The target is regulatory protein RecX from Eubacteriales.

Target sequence: MLITAIEPRRKSLSAVYIDGEFAMKLDTFTLMKEGIKAGVEIDDQQLKDIIDKSDAYRAKEKALYLIGYRDHSKKELSDKIRRTCSKEAAEQAADKMEELGLVNDENYAKRYAAQLLRSKHMAPRGIAYKLREKGIDRDLIDKIIDEMEFDTIGEIKVILEKKYPRYHEDEKINRRAAAYLQRMGYGYGDIKTAMNSNEEYY

Starting nanobody, numbered sequentially along the chain: EVQLVESGGGLVQPGGSLRLSCAASGGNLGFSPYGWFRQAPGKEREFVAAIHSALGARAYADSVKGRFTISADNSKNTAYLQMNSLKPEDTAVYYCAKGDYDSGIDWGQGTLVTVSS

Every structure and outcome here is a model's prediction of the interface, and none is a laboratory measurement.

It would seem from the prediction that G99S, in the binder's CDR3, leaves affinity for the target higher. Glycine only grazes target S12, whereas serine rests against target F29, and binder I105 picks up target T28. A small side chain may fill space that glycine leaves empty, and may also steady the loop. This mutant becomes the parent, the design on which the next swap is made.

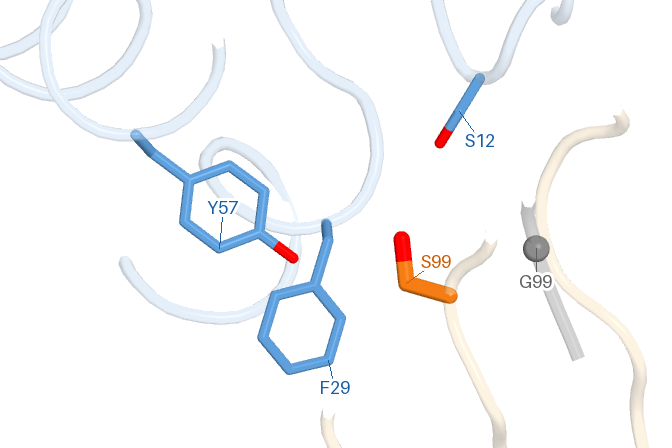
G99S, with the old side chain in gray, the new one in orange, and target S12, F29 and Y57 in blue. These views use one predicted model apiece and draw its polar contacts as dashes; the text counts only contacts that most of the models share.

Introducing G30R in CDR1 is predicted to lower binding. Neither glycine nor arginine makes lasting contact with the target, and binder P33 actually gains a contact with target E61, so the contacts do not explain the loss. The parent keeps G30.

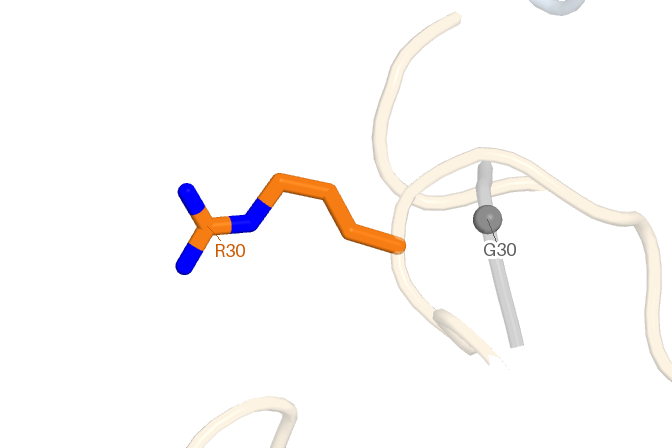
G30R, with the old binder overlaid on the new pose and no target residue near enough to draw.

By the model's reckoning, the CDR3 mutant G104D binds about as well as the parent. Glycine brushes target K11 and S12, while aspartate hydrogen-bonds to the K11 backbone. Binder S103 adds hydrogen bonds to target S12, but binder Y101 loses its packing against target R58. Gains and losses may cancel, and the swap is not kept.

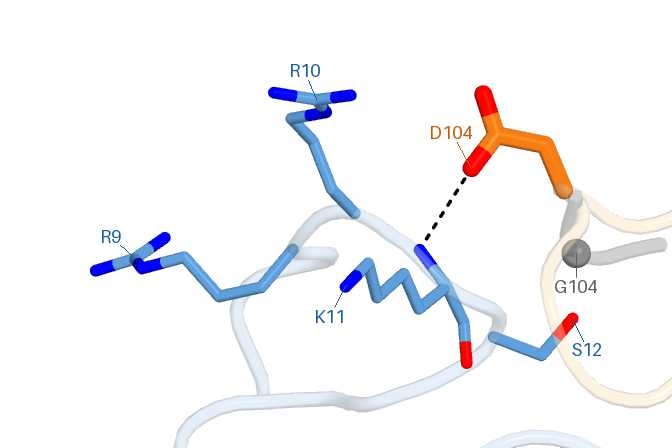
G104D beside target R9, R10, K11 and S12.

The CDR2 mutant H52Q shows a predicted gain in affinity. Like histidine, glutamine packs against target E61 and hydrogen-bonds to it, but it also reaches target L64. The pose shifts: binder F31 gains target G68 and L102, binder A57 meets target F29, and binder I105 leaves target T28. The flexible amide plausibly preserves the hydrogen bond while letting the binder settle more closely. This mutant is the new parent.

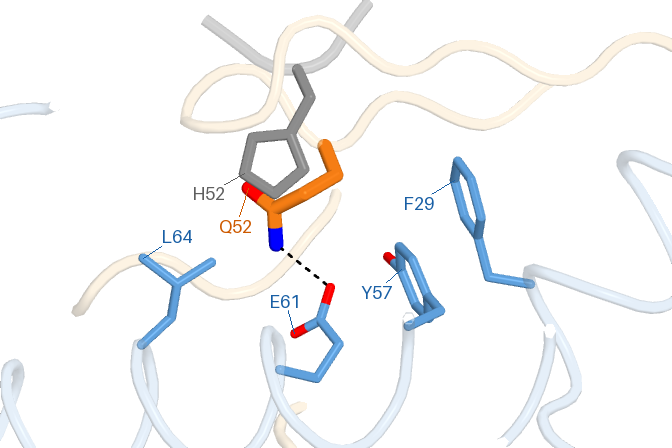
H52Q among target F29, Y57, E61 and L64.

Y101D, in CDR3, is expected to weaken binding severely. The tyrosine lies against four residues of a target helix, R58, E61, K62 and Y65, whereas aspartate scarcely reaches Y65. The contacts that binder F31 and Q52 have just gained also disappear. A broad ring can cover the hydrocarbon stretches of long charged side chains, which a short carboxylate probably cannot do, even with positive partners nearby. Y101 stays.

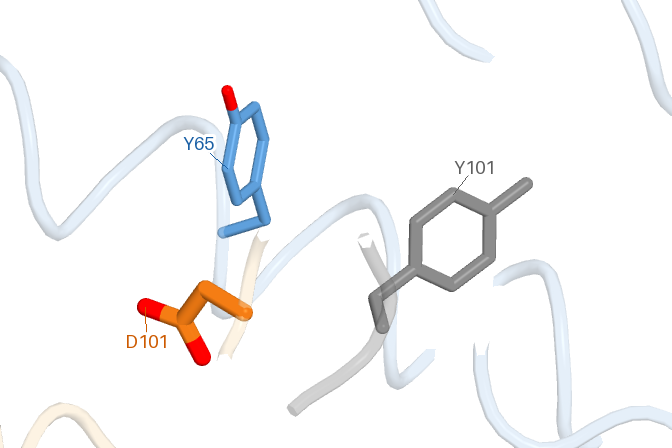
Y101D near target Y65, with the old binder overlaid on the new pose.

It would seem that R58N, in the binder's CDR2, leaves modelled affinity where it was. Arginine only skims target F29 and K33, and the mutant makes a backbone hydrogen bond with K33. Since that bond brings no evident benefit, the position looks peripheral. The parent is unchanged.

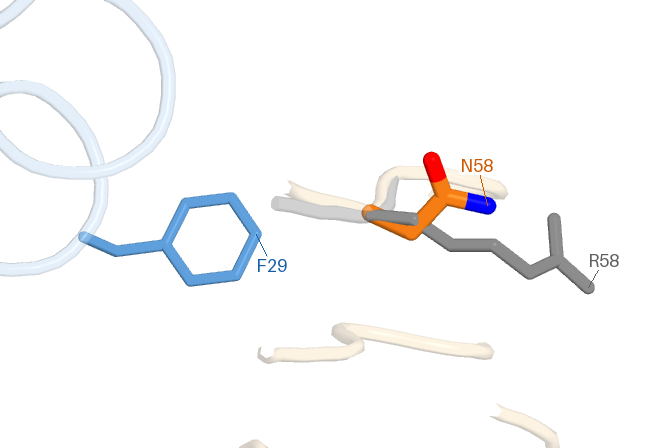
Binder R58N beside target F29.

Introducing D100R in CDR3 should, by prediction, leave binding intact. Aspartate packs against target Y65 and has a backbone hydrogen bond with target S12; arginine retains only a glancing contact with S12. A new backbone-to-backbone bond between binder S103 and target K11 may compensate. The charge reversal is tolerated but not adopted.

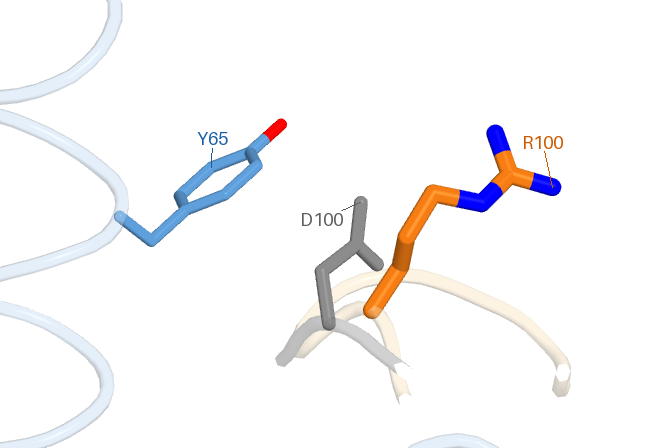
D100R beside target Y65.

By the model's reckoning, D102Y in CDR3 makes as good a binder as the parent. Aspartate forms a salt bridge with target K11 and leans on target Y65. Tyrosine keeps only the Y65 contact, while binder Y101 gains a hydrogen bond to target T84. The salt bridge appears dispensable, though the parent retains D102.

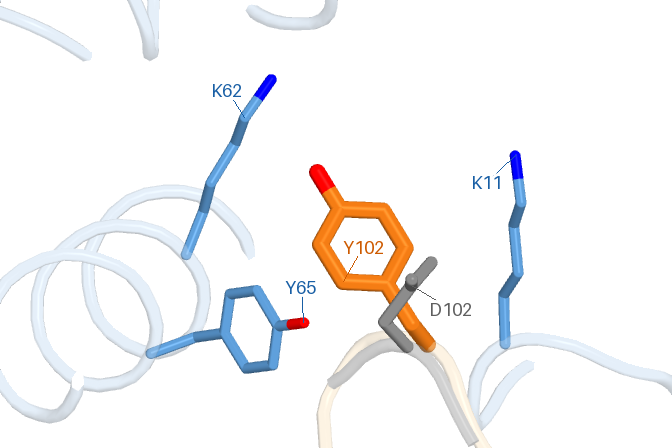
D102Y with target K11, K62 and Y65.

Mutant D102G, at the same position, gives no real change in computed affinity. Glycine loses the bridge to target K11 and hardly touches target Y65, with nothing gained elsewhere. This suggests that the side chain contributes little, perhaps because water competes well for its charge. The swap is set aside.

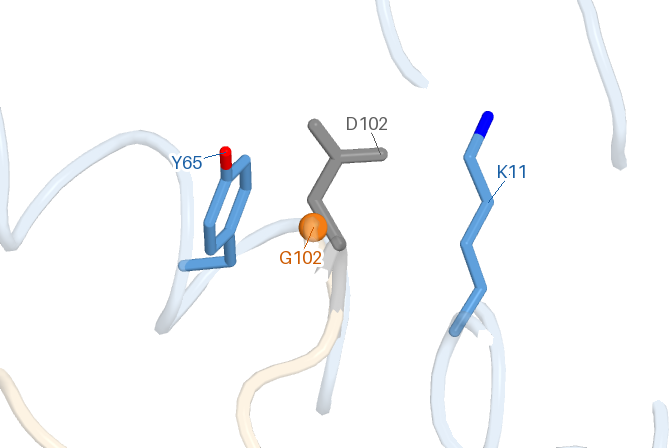
D102G with target K11 and Y65.

D100A is expected to leave binding as is. Alanine gives up the packing against target Y65 but keeps the backbone hydrogen bond with target S12. Taken with the arginine mutant, this implies that binder position 100 needs no particular charge. The parent stays the same.

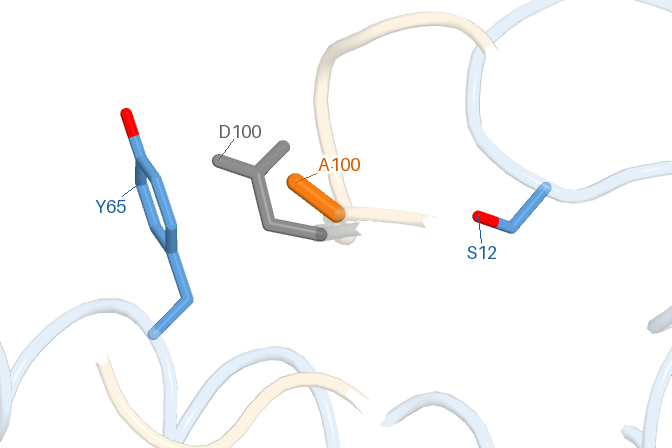
D100A between target S12 and Y65.

It would seem that A54V and A57L in CDR2, together with G104D in CDR3, leave predicted affinity higher. Valine packs against target L64, as alanine does. Leucine keeps the contact with target F29 and extends to target Y57. Aspartate forms a salt bridge with target R10, where this parent's glycine has no stable contact. Meanwhile, binder F31 loses target L102 and binder Q52 loses target L64.

Fuller hydrophobic coverage and a new charge pair could both help, but no single swap can take the credit. G104D alone was neutral in an earlier parent, where it did not form this bridge. All three swaps are carried forward.

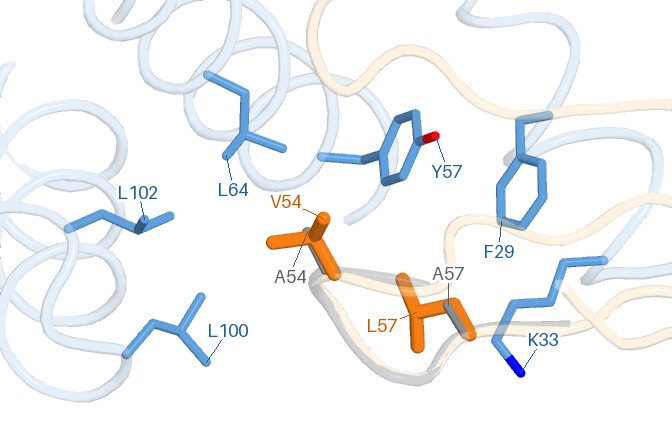
A57L and A54V with target F29, K33, Y57, L64, L100 and L102.

Introducing R58S into the binder is predicted to leave binding intact. Serine, like arginine, makes only slight contact with target F29 and K33. As with asparagine, losing the long positive side chain seems to cost nothing. The parent keeps its arginine.

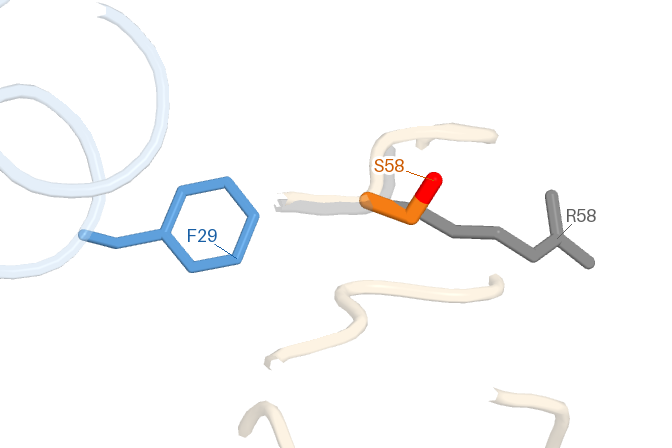
Binder R58S beside target F29.

By the model's reckoning, D102G on this newer parent again binds about equally well. The salt bridge to target K11 and the packing against target Y65 both fade to light touches. The position's tolerance thus holds in a second background, and the swap is not taken up.

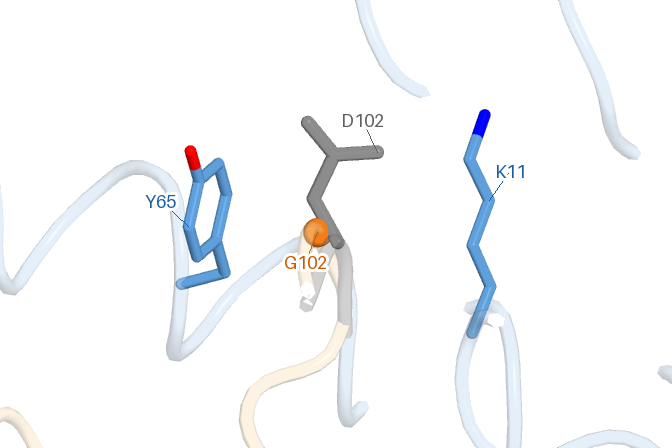
D102G in the newer parent, with target K11 and Y65.

The CDR1 mutant F31G shows essentially no change in predicted affinity. Phenylalanine packs against target L64, while glycine only grazes that residue and target E61. Binder Q52 gains packing with target Y57, and binder Y101 hydrogen-bonds to target T84. These gains may offset the loss, or binder V54 and L55 may already cover L64 well enough. F31 remains.

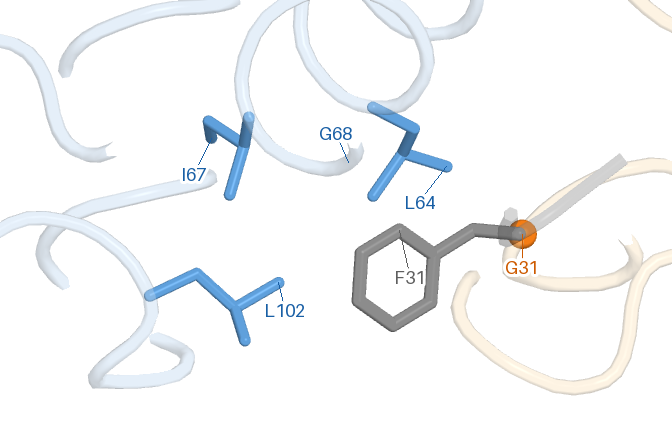
F31G near target L64, I67, G68 and L102.

N28F, also in CDR1, is expected to leave binding as is. Asparagine brushes target Y69, but the ring finds no steady partner. Elsewhere, binder Q52 meets target Y57, binder L55 meets target K96, and binder D102 hydrogen-bonds to target Y65. Against this, binder S99 loses a hydrogen bond to target S12 and binder D100 leaves Y65. The exchanges apparently balance, and the parent stands.

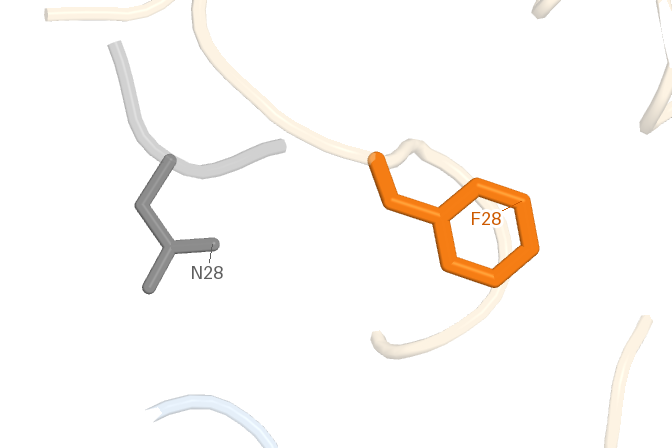
N28F, with the old binder overlaid on the new pose and no target residue within drawing range.

It would seem that D102S leaves computed affinity where it was. Serine gives up the bridge to target K11 but still packs against target Y65 and hydrogen-bonds to it, while binder Y101 bonds to target T84. Like tyrosine and glycine here, it offers no clear advantage and is not kept.

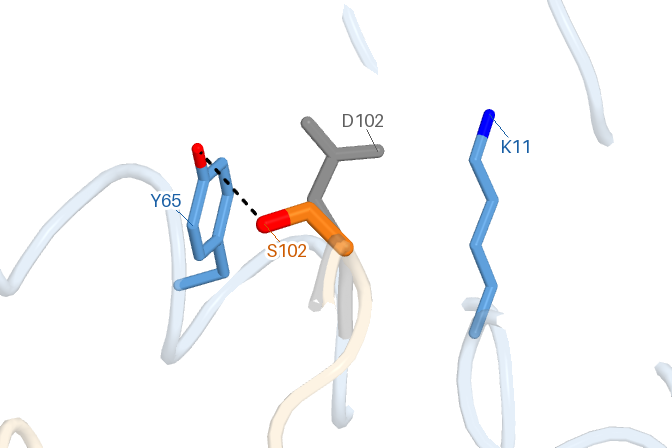
D102S with target K11 and Y65.

The best design overall carries H52Q, A54V, A57L, G99S and G104D. It is predicted to bind far better than the starting nanobody, and its interface is modelled with confidence.

Final sequence: EVQLVESGGGLVQPGGSLRLSCAASGGNLGFSPYGWFRQAPGKEREFVAAIQSVLGLRAYADSVKGRFTISADNSKNTAYLQMNSLKPEDTAVYYCAKSDYDSDIDWGQGTLVTVSS

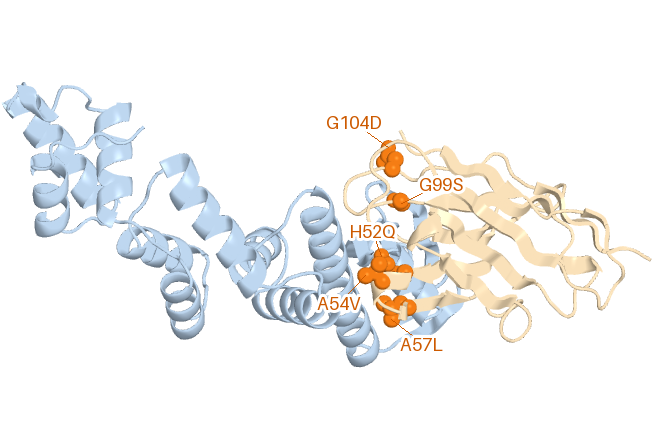
The final complex, with the target in pale blue, the binder in pale orange, and side chains that differ from the start as orange spheres.

Above all, the predictions favor keeping a broad aromatic side chain at binder position 101, lying across target R58, E61, K62 and Y65. They prefer glutamine to histidine at binder 52, where it bonds to target E61, and serine to glycine at binder 99, which in the final model bonds to target S12.

They also favor, as a set, aliphatic residues at binder 54 and 57, covering target L64, F29 and Y57, and an aspartate at binder 104 facing target R10. Several untested binder residues complete the modelled interface: L55 against target Y57, K60 and L64; A50 against target F29; A59 against target M32 and K33; and, from the framework, F37 and F47 on target M32 and D62 paired with target K37.

Binder positions 28, 31, 58, 100 and 102 tolerate the swaps tried without benefiting, so a modelled salt bridge or ring contact need not be essential. What the predictions disfavor is arginine at binder 30 and, most strongly, trading the ring at binder 101 for a short acidic side chain.